# Editing a nanobody against a ferritin/DPS domain-containing protein

The target is a ferritin/DPS domain-containing protein.

Target sequence: MTLNTGLSDEDRKVVAEGLSRVLADTYTLYLKTQNYHWNVTGPRFKGLHELFEEQYVELREAADEIAERIRALGHFAPGSYAQFAELKSVEEAPATPPSAEEMLGQLAADNETLSRVARSVVTSAENVEDEVTIDMMVARMSVHEKAAWMLRAHLQ

Starting nanobody, numbered sequentially along the chain: EVQLVESGGGLVQAGGSLRLFCAASGFTFSESSMAWLRQAPGKRREWVALIFYSGFTNYAKSVKDRFTISRDNAKNTVSLQMNSLKPEDTAIYFCAKLDARRASVSYSWGQGTQVTVSS

Computed backbone of the complex, before any changes:
């Protein structure tokens, strides 16, 4: 039996490579946000501790859906620290935990970076009419923009 | 109940301009992200422009630099300024509220407004 799909193997590869960068950044930011959940101190501890937990839980859950889309496109999802380090654009947390104000600024900028990386995949997916990936990345853009807004609101 | 009412569509010659409006009710508008989508005859509905509750905007490649999305939280309206219109912009334009979770998005739609660009 021969299946006829609307996406070529090369089209699927380009989109899957973009999604792999989103996945790597999602996992990097997940660990970084969880790190800051463990390590935040100061007068706003309870609120920030809870905010960071809400955000890293969301990132963990989204990562599974992104990885499954890569699989649906016929490619293995990256799933090791070494693979994520090669693909990511989000900076890892520094070895010494920064101040709560620095944590907030870093995580806000990182969410904005994730939104831009997701946007680049929308462009790639539009070029090959991959509507499912377009919708998924629009969702990620929306979530990351909201997360960045929430984080920056704490700096005001 | 989410209600979205589009207006401002019509017939315009190529190179011309139109401004679309969307009146929104039934939800907390200032906390919601909004979009314009369009559907040309025989084609799938495609996103055109997004405006997040923060005011950050994003545009489809085909309309970037020609279309501008804006919102007025005091009036609960979203607008789409469309400049340098082309015949391929002919479509029904829909205002939508976005609900995004993880890697899923759903849209709550208006009824749409027709835009026809003559050559």
């Amino acid at each position: 039996m021969t299946l006829n799909t609307g996406l070529s193997d090369e089209d699927r590869k380009v989109v899957a490579e973009g999604l792999s960068r989103v996945l790597a950044d999602t996992y990097t930011l997940y660990l970084k946000t969880q790190n800051y959940h463990w390590n935040v101190t100061g007068p706003r501890f309870k609120g920030l501790h809870e905010l960071f937990e809400e955000q890293y839980v969301e990132l963990r859950e989204a990562a599974d859906e992104i990885a499954e889309r890569i699989r649906a496109l016929g490619h293995f999802a990256p799933g090791s620290y070494a693979q994520f380090a090669e693909l990511k654009s989000v900076e890892e947390a520094p070895a010494t935990p920064p101040s709560a104000e620095e944590m907030l600024g870093q995580l806000a900028a990182d969410n904005e970076t994730l939104s831009r990386v997701a946007r680049s995949v929308v462009t790639s997916a539009e070029n090959v009419e991959d509507e499912v990936t377009i919708d998924m990345m629009v969702a990620r853009m929306s979530v990351h923009e909201k997360a960045a807004w929430m984080l920056r609101a704490h700096l005001q | 109940e989410v209600q979205l009412v589009e207006s401002g569509g019509g017939l315009v010659q190529a190179g011309g301009s139109l401004r679309l409006f969307c009146a929104a009710s039934g939800f907390t508008f200032s906390e919601s992200s909004m979009a314009w989508l369009r559907q040309a005859p025989g084609k799938r509905r495609e996103w055109v422009a997004l405006i997040f509750y923060s005011g950050f905007t994003n545009y489809a490649k085909s309309v970037k630099d020609r279309f501008t999305i804006s919102r007025d939280n005091a009036k609960n309206t979203v607008s789409l300024q469309m400049n340098s219109l082309k015949p391929e912009d002919t479509a029904i334009y829909f205002c939508a509220k976005l609900d995004a979770r993880r890697a899923s998005v759903s849209y709550s739609w208006g009824q749409g407004t027709q835009v026809t660009v003559s050559s």

All structures and shifts in binding described here are computed predictions, and none has been checked by experiment.

## Y53E

What happens when glutamate replaces this CDR2 tyrosine?

Prediction: Y53E is expected to be a stronger binder and becomes the reference, the design to beat. Y53 rests against target K146 and W149 and hydrogen-bonds to the K146 backbone. E53 keeps only the packing on K146, where its negative charge may suit the lysine well enough to outweigh the losses.

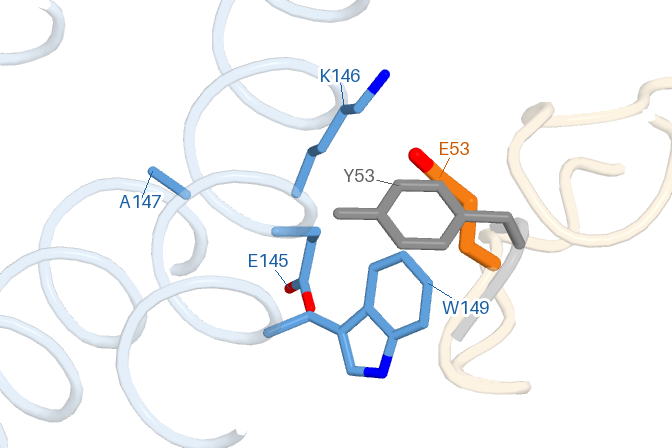
Y53E beside target K146 and W149, with the old side chain in gray, the new one in orange and target residues in blue. Dashes in these pictures mark polar contacts in a single prediction; the text counts only contacts that most of the models share.

## E31N, S104G and V105L

How does one CDR1 edit combine with two in CDR3?

Prediction: Computed affinity falls sharply. In the reference, V105 sits against target D135 and A139, while E31 grazes target K146 and S104 grazes target E65 and A139. The variant cannot be placed reliably on the target. Leucine may crowd the helix, or glycine may loosen the loop, but the effects cannot be separated.

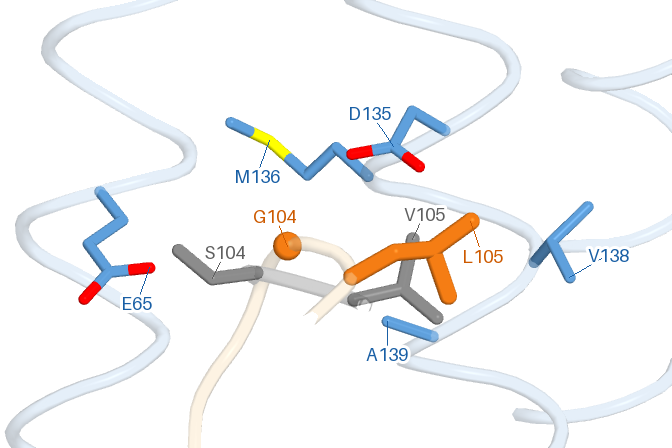
V105L and S104G near target E65, D135 and A139.

## A103Q

What does a longer, polar side chain do at this CDR3 position?

Prediction: A103Q is expected to be a much weaker binder. A103 nestles against target E65 and M136, and its backbone hydrogen-bonds to E65. Q103 yields no dependable pose, perhaps because a backbone held so close leaves little room for glutamine.

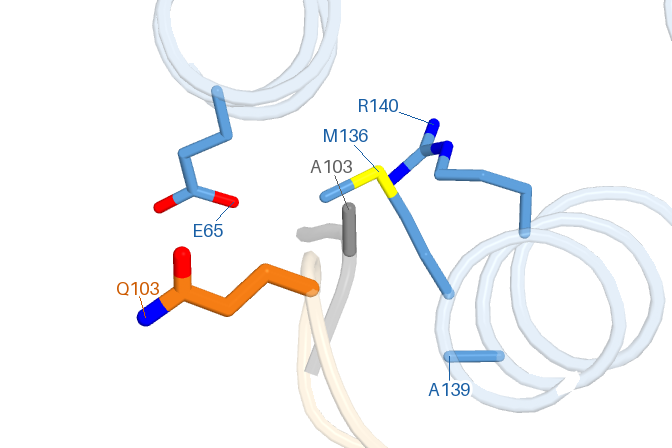
A103Q beside target E65 and M136.

## S30T

Does an extra methyl group in CDR1 matter?

Prediction: With S30T, predicted affinity is about the same, so the reference keeps serine. Neither residue makes lasting contact with the target, which probably explains the indifference.

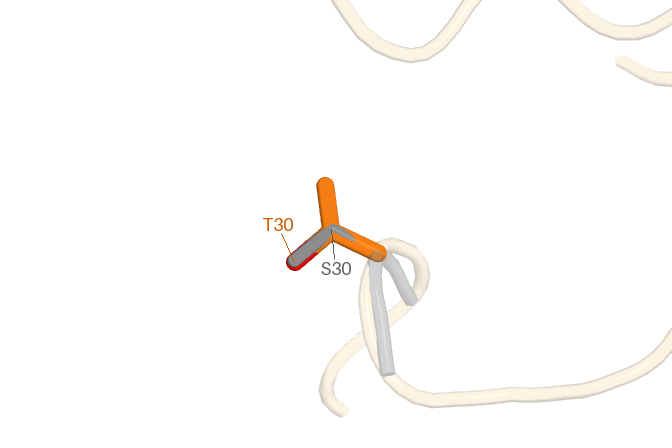
S30T, with no target residue close enough to draw.

## A100P

How does CDR3 respond to a proline?

Prediction: Modelled affinity drops steeply with A100P. The alanine lies against target A139, a meeting of two very small side chains. Proline restricts the backbone and removes its amide hydrogen, which could distort this fit, though there is no reliable pose to inspect.

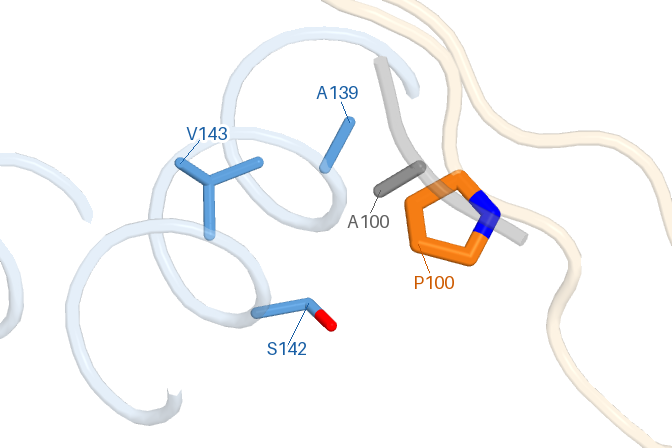
A100P near target A139, S142 and V143.

## F56K

What if a CDR2 aromatic ring gives way to a positive charge?

Prediction: F56K is expected to bind far more weakly. F56 leans on target E145, so lysine might seem a natural partner, yet the variant has no convincing placement. Target R119 is also nearby and may repel the new charge.

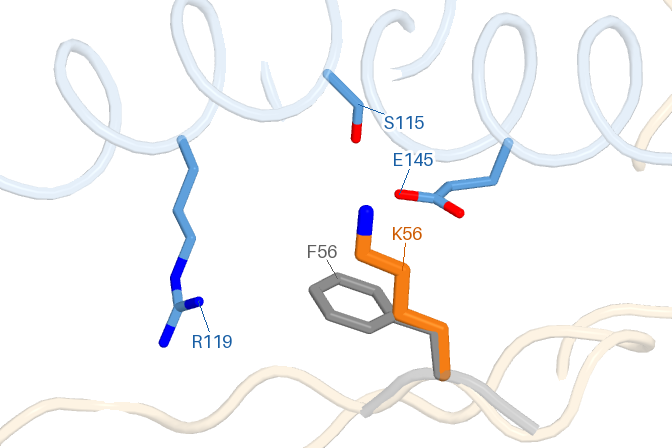
F56K overlaid on the reference pose, near target R119 and E145.

## N58A

What comes of trimming this CDR2 asparagine to alanine?

Prediction: Computed affinity rises, and N58A joins the reference. N58 hydrogen-bonds to target R119 and packs against both R119 and M141, whereas A58 only brushes them. The contacts alone do not explain the gain. Possibly the hydrogen bond does not repay the cost of taking asparagine out of water.

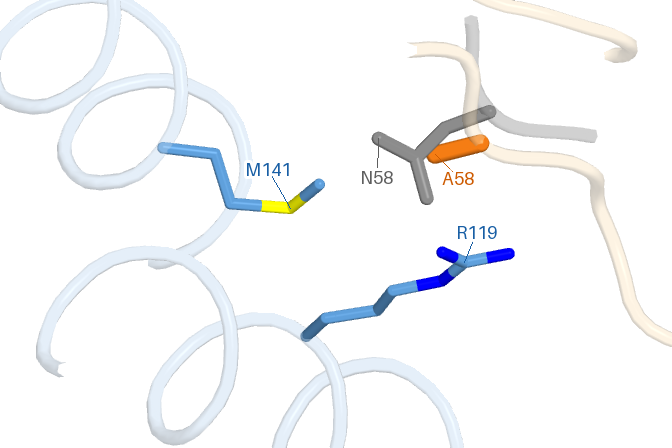
N58A beside target R119 and M141.

## S33A

What is the effect of removing a CDR1 hydroxyl?

Prediction: S33A is expected to be a stronger binder and is carried forward. The serine's hydrogen bond to target S142 gives way to a light touch from alanine. Again, no new contact accounts for the result, although a partly buried hydroxyl can cost more than its bond returns.

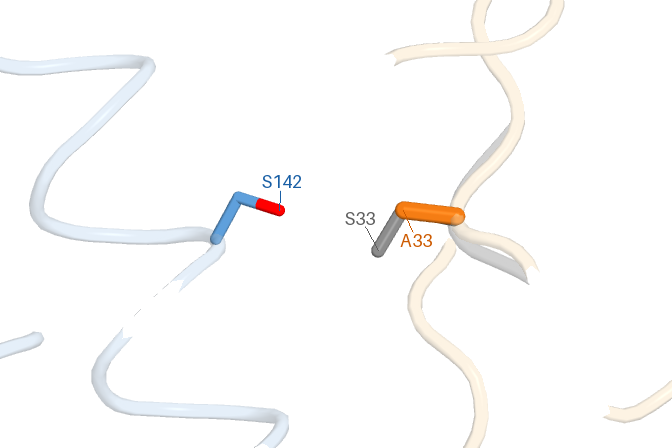
S33A beside target S142.

## F52K

How does lysine fare in place of CDR2's other phenylalanine?

Prediction: F52K sends predicted affinity far below the reference. F52 spreads across target M141, S142 and E145, while K52 gives no trustworthy pose. A flexible, charged chain is probably a poor substitute for a flat ring covering this helix face.

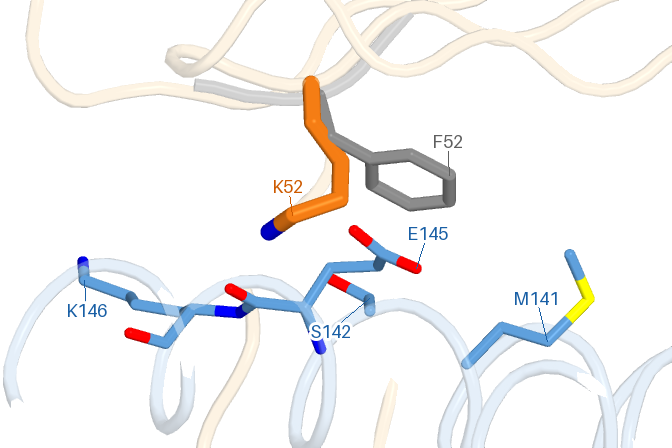
F52K overlaid on the reference pose, near target M141, S142 and E145.

## L98Y

What happens when this CDR3 leucine becomes aromatic?

Prediction: A much weaker binder is expected from L98Y. L98 only skims target V138 and S142, yet with tyrosine the complex cannot be modelled confidently. Light contact need not mean spare room, and the ring may crowd the target or the nanobody's own loops.

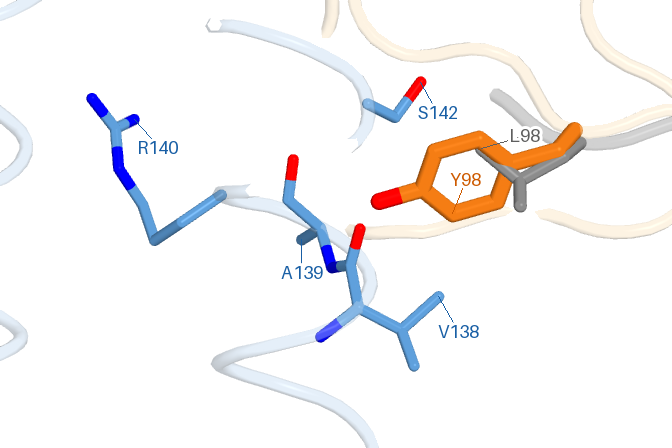
L98Y overlaid on the reference pose, near target V138 and S142.

## A100Y

And what does tyrosine do two residues further along?

Prediction: Computed affinity falls heavily with A100Y, and the binding geometry becomes uncertain. A100 fits directly against target A139, so a large ring could push the loop away. Together with A100P, this suggests a site sensitive to shape and size.

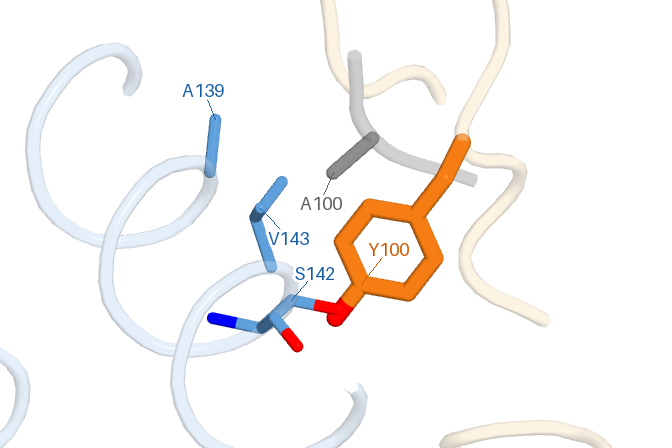
A100Y overlaid on the reference pose, near target A139, S142 and V143.

## F56E, R101W and R102G

What if CDR2 gains an acid while CDR3 trades away two arginines?

Prediction: This variant is expected to be a far weaker binder. In the reference, R101 forms a salt bridge with target E61, R102 forms them with target E61 and E65, and F56 contacts target E145. No reliable pose emerges afterward. Repulsion from E145, tryptophan's bulk and the missing salt bridges are all possible causes.

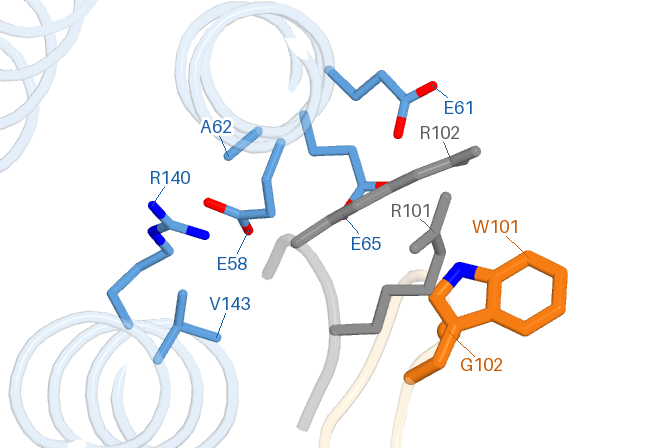
R102G and R101W overlaid on the reference pose, near target E58, E61 and E65.

## R102L

How does leucine compare with arginine when only this CDR3 position changes?

Prediction: Modelled affinity rises, making R102L part of the reference. R102 packs against target E61, A62 and E65, makes its salt bridges, and hydrogen-bonds through its backbone to target E58 and R140. L102 keeps the packing and the R140 bond, and now packs against E58 instead of bonding to it.

The salt bridges therefore look dispensable. Exposed charge pairs compete with water, and backbone placement may matter more here.

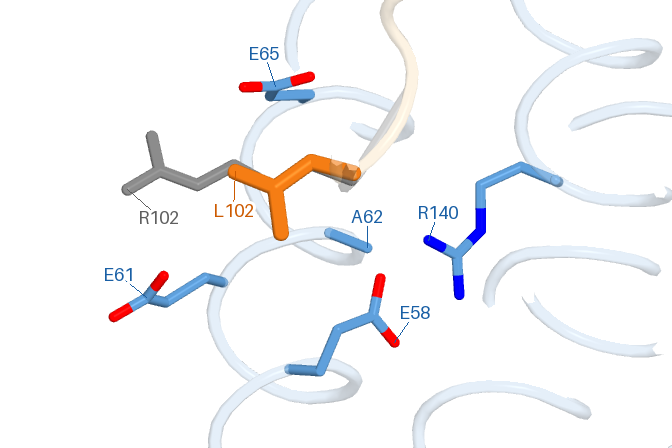
R102L among target E58, E61, A62, E65 and R140.

## L98I, R101S and L102R

What follows when that arginine returns alongside two other CDR3 edits?

Prediction: Expected affinity drops a long way, leaving no credible pose. In the reference, L98 lightly touches target V138 and S142, R101 grazes target E61, and L102 lies along the acidic helix. L102R undoes a favorable edit, but isoleucine's different branching or the loss of R101 could also contribute.

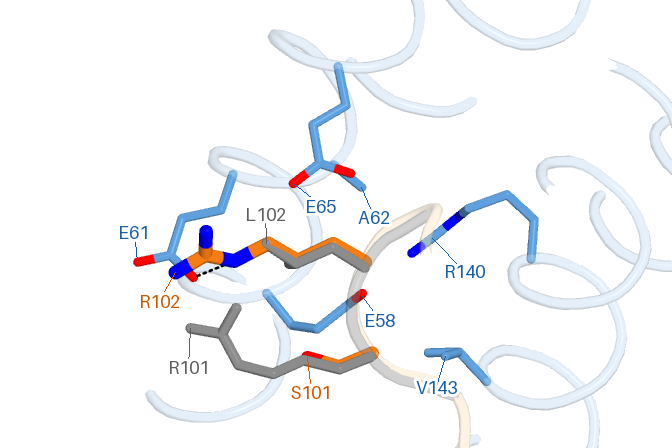
L102R and R101S near target E58, E61 and E65.

## A33I, L98S and A100G

How does a larger CDR1 residue combine with two smaller ones in CDR3?

Prediction: The variant is expected to bind much more weakly. A33 and L98 both brush target S142 in the reference, and A100 rests on target A139. Their replacements cannot be positioned with confidence. Isoleucine may crowd the helix while serine and glycine remove nonpolar support, but no single edit can be blamed.

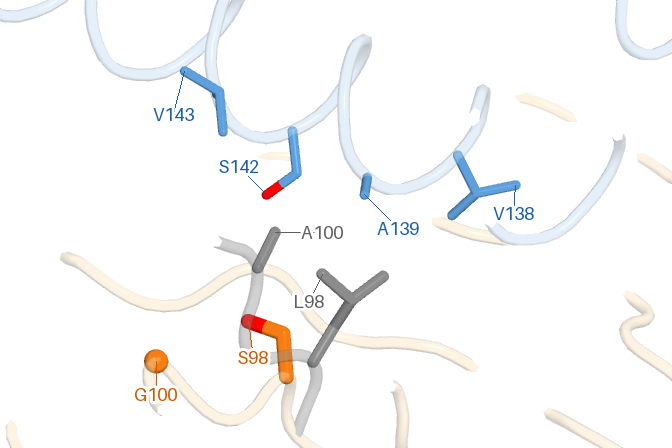
A100G and L98S overlaid on the reference pose, near target V138, A139 and S142.

## F56N, L98V and L102G

What about an amide in CDR2, with valine and glycine in CDR3?

Prediction: Computed affinity rises, and all three edits enter the reference. F56's packing against target R119 and E145 is replaced by a hydrogen bond from N56 to E145. V98 retains a light touch on target S142 but not V138. G102 gives up leucine's packing, while its backbone bonds to target E58 as well as R140.

Other contacts shift too. Binder R101 gains packing on target E58 and a salt bridge with E61. Binder W47 picks up target V138 but loses its hydrogen bond to E126, and binder S54 loses its bond to target E145.

The gain belongs to the combination. G102 also appears in the unfavorable variant with F56E and R101W, so glycine there is no guarantee.

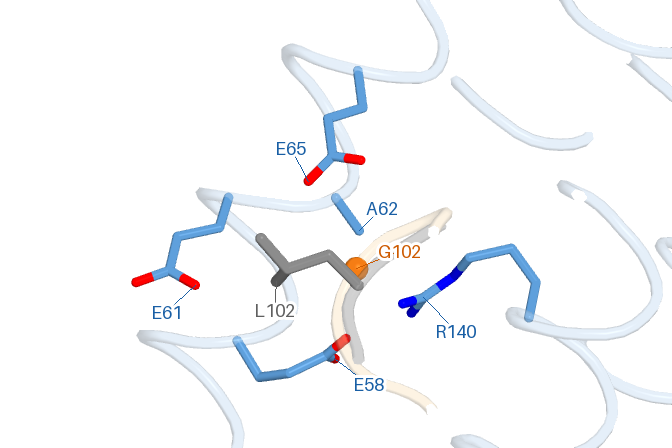
L102G near target E58, E61, E65 and R140.

## A100F, R101K and V105F

What do two phenylalanines and a lysine do to CDR3?

Prediction: A far weaker binder is expected, with no dependable placement. In the reference, A100 and V105 both contact target A139, V105 also meets target D135, and R101 engages target E58 and E61. Lysine preserves the charge, so crowding by the rings is a plausible cause, consistent with A100Y but not isolated here.

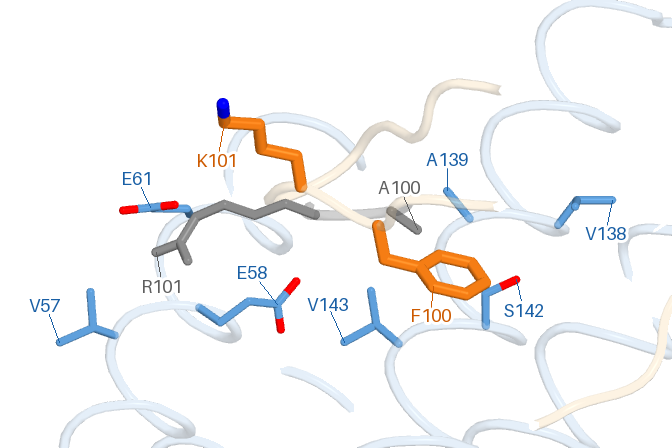
A100F and R101K overlaid on the reference pose, near target E58, E61 and A139.

## What this target wants from a binder

The best design of the series carries S33A, Y53E, F56N, N58A, L98V and R102G. It is predicted to bind far more strongly than the start, and its interface is modelled with confidence.

Final sequence: EVQLVESGGGLVQAGGSLRLFCAASGFTFSESAMAWLRQAPGKRREWVALIFESGNTAYAKSVKDRFTISRDNAKNTVSLQMNSLKPEDTAIYFCAKVDARGASVSYSWGQGTQVTVSS

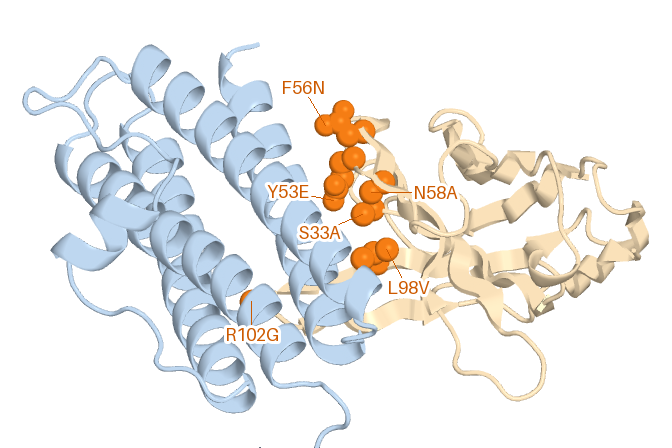
The final complex, with the target in pale blue, the nanobody in pale orange and side chains that differ from the start as orange spheres.

The predictions favor a close, largely nonpolar fit along the target helix running through D135 to W149. Binder F52 supplies a ring over target M141, S142 and E145, binder W47 and L50 cover target V138, and the compact A100 and V105 meet target A139. Binder A103 provides a similarly small side chain against target E65 and M136.

Around this core, the favored design pairs opposite charges: binder E53 with target K146, binder R101 with target E61, and framework R44 with target E131. At binder position 102, the backbone bond to target R140 persists with arginine, leucine and glycine, and a positive charge appears unnecessary. Alanine is preferred to the original polar residues at 33 and 58. Position 56 accommodates neutral phenylalanine or asparagine, and 98 takes leucine or valine, although asparagine and valine are supported only in combination.

The predictions argue against lysine at binder positions 52 and 56, tyrosine at 98 and 100, proline at 100 and glutamine at 103. Overall, they favor preserving the snug fit against the helices over keeping every hydrogen bond or salt bridge.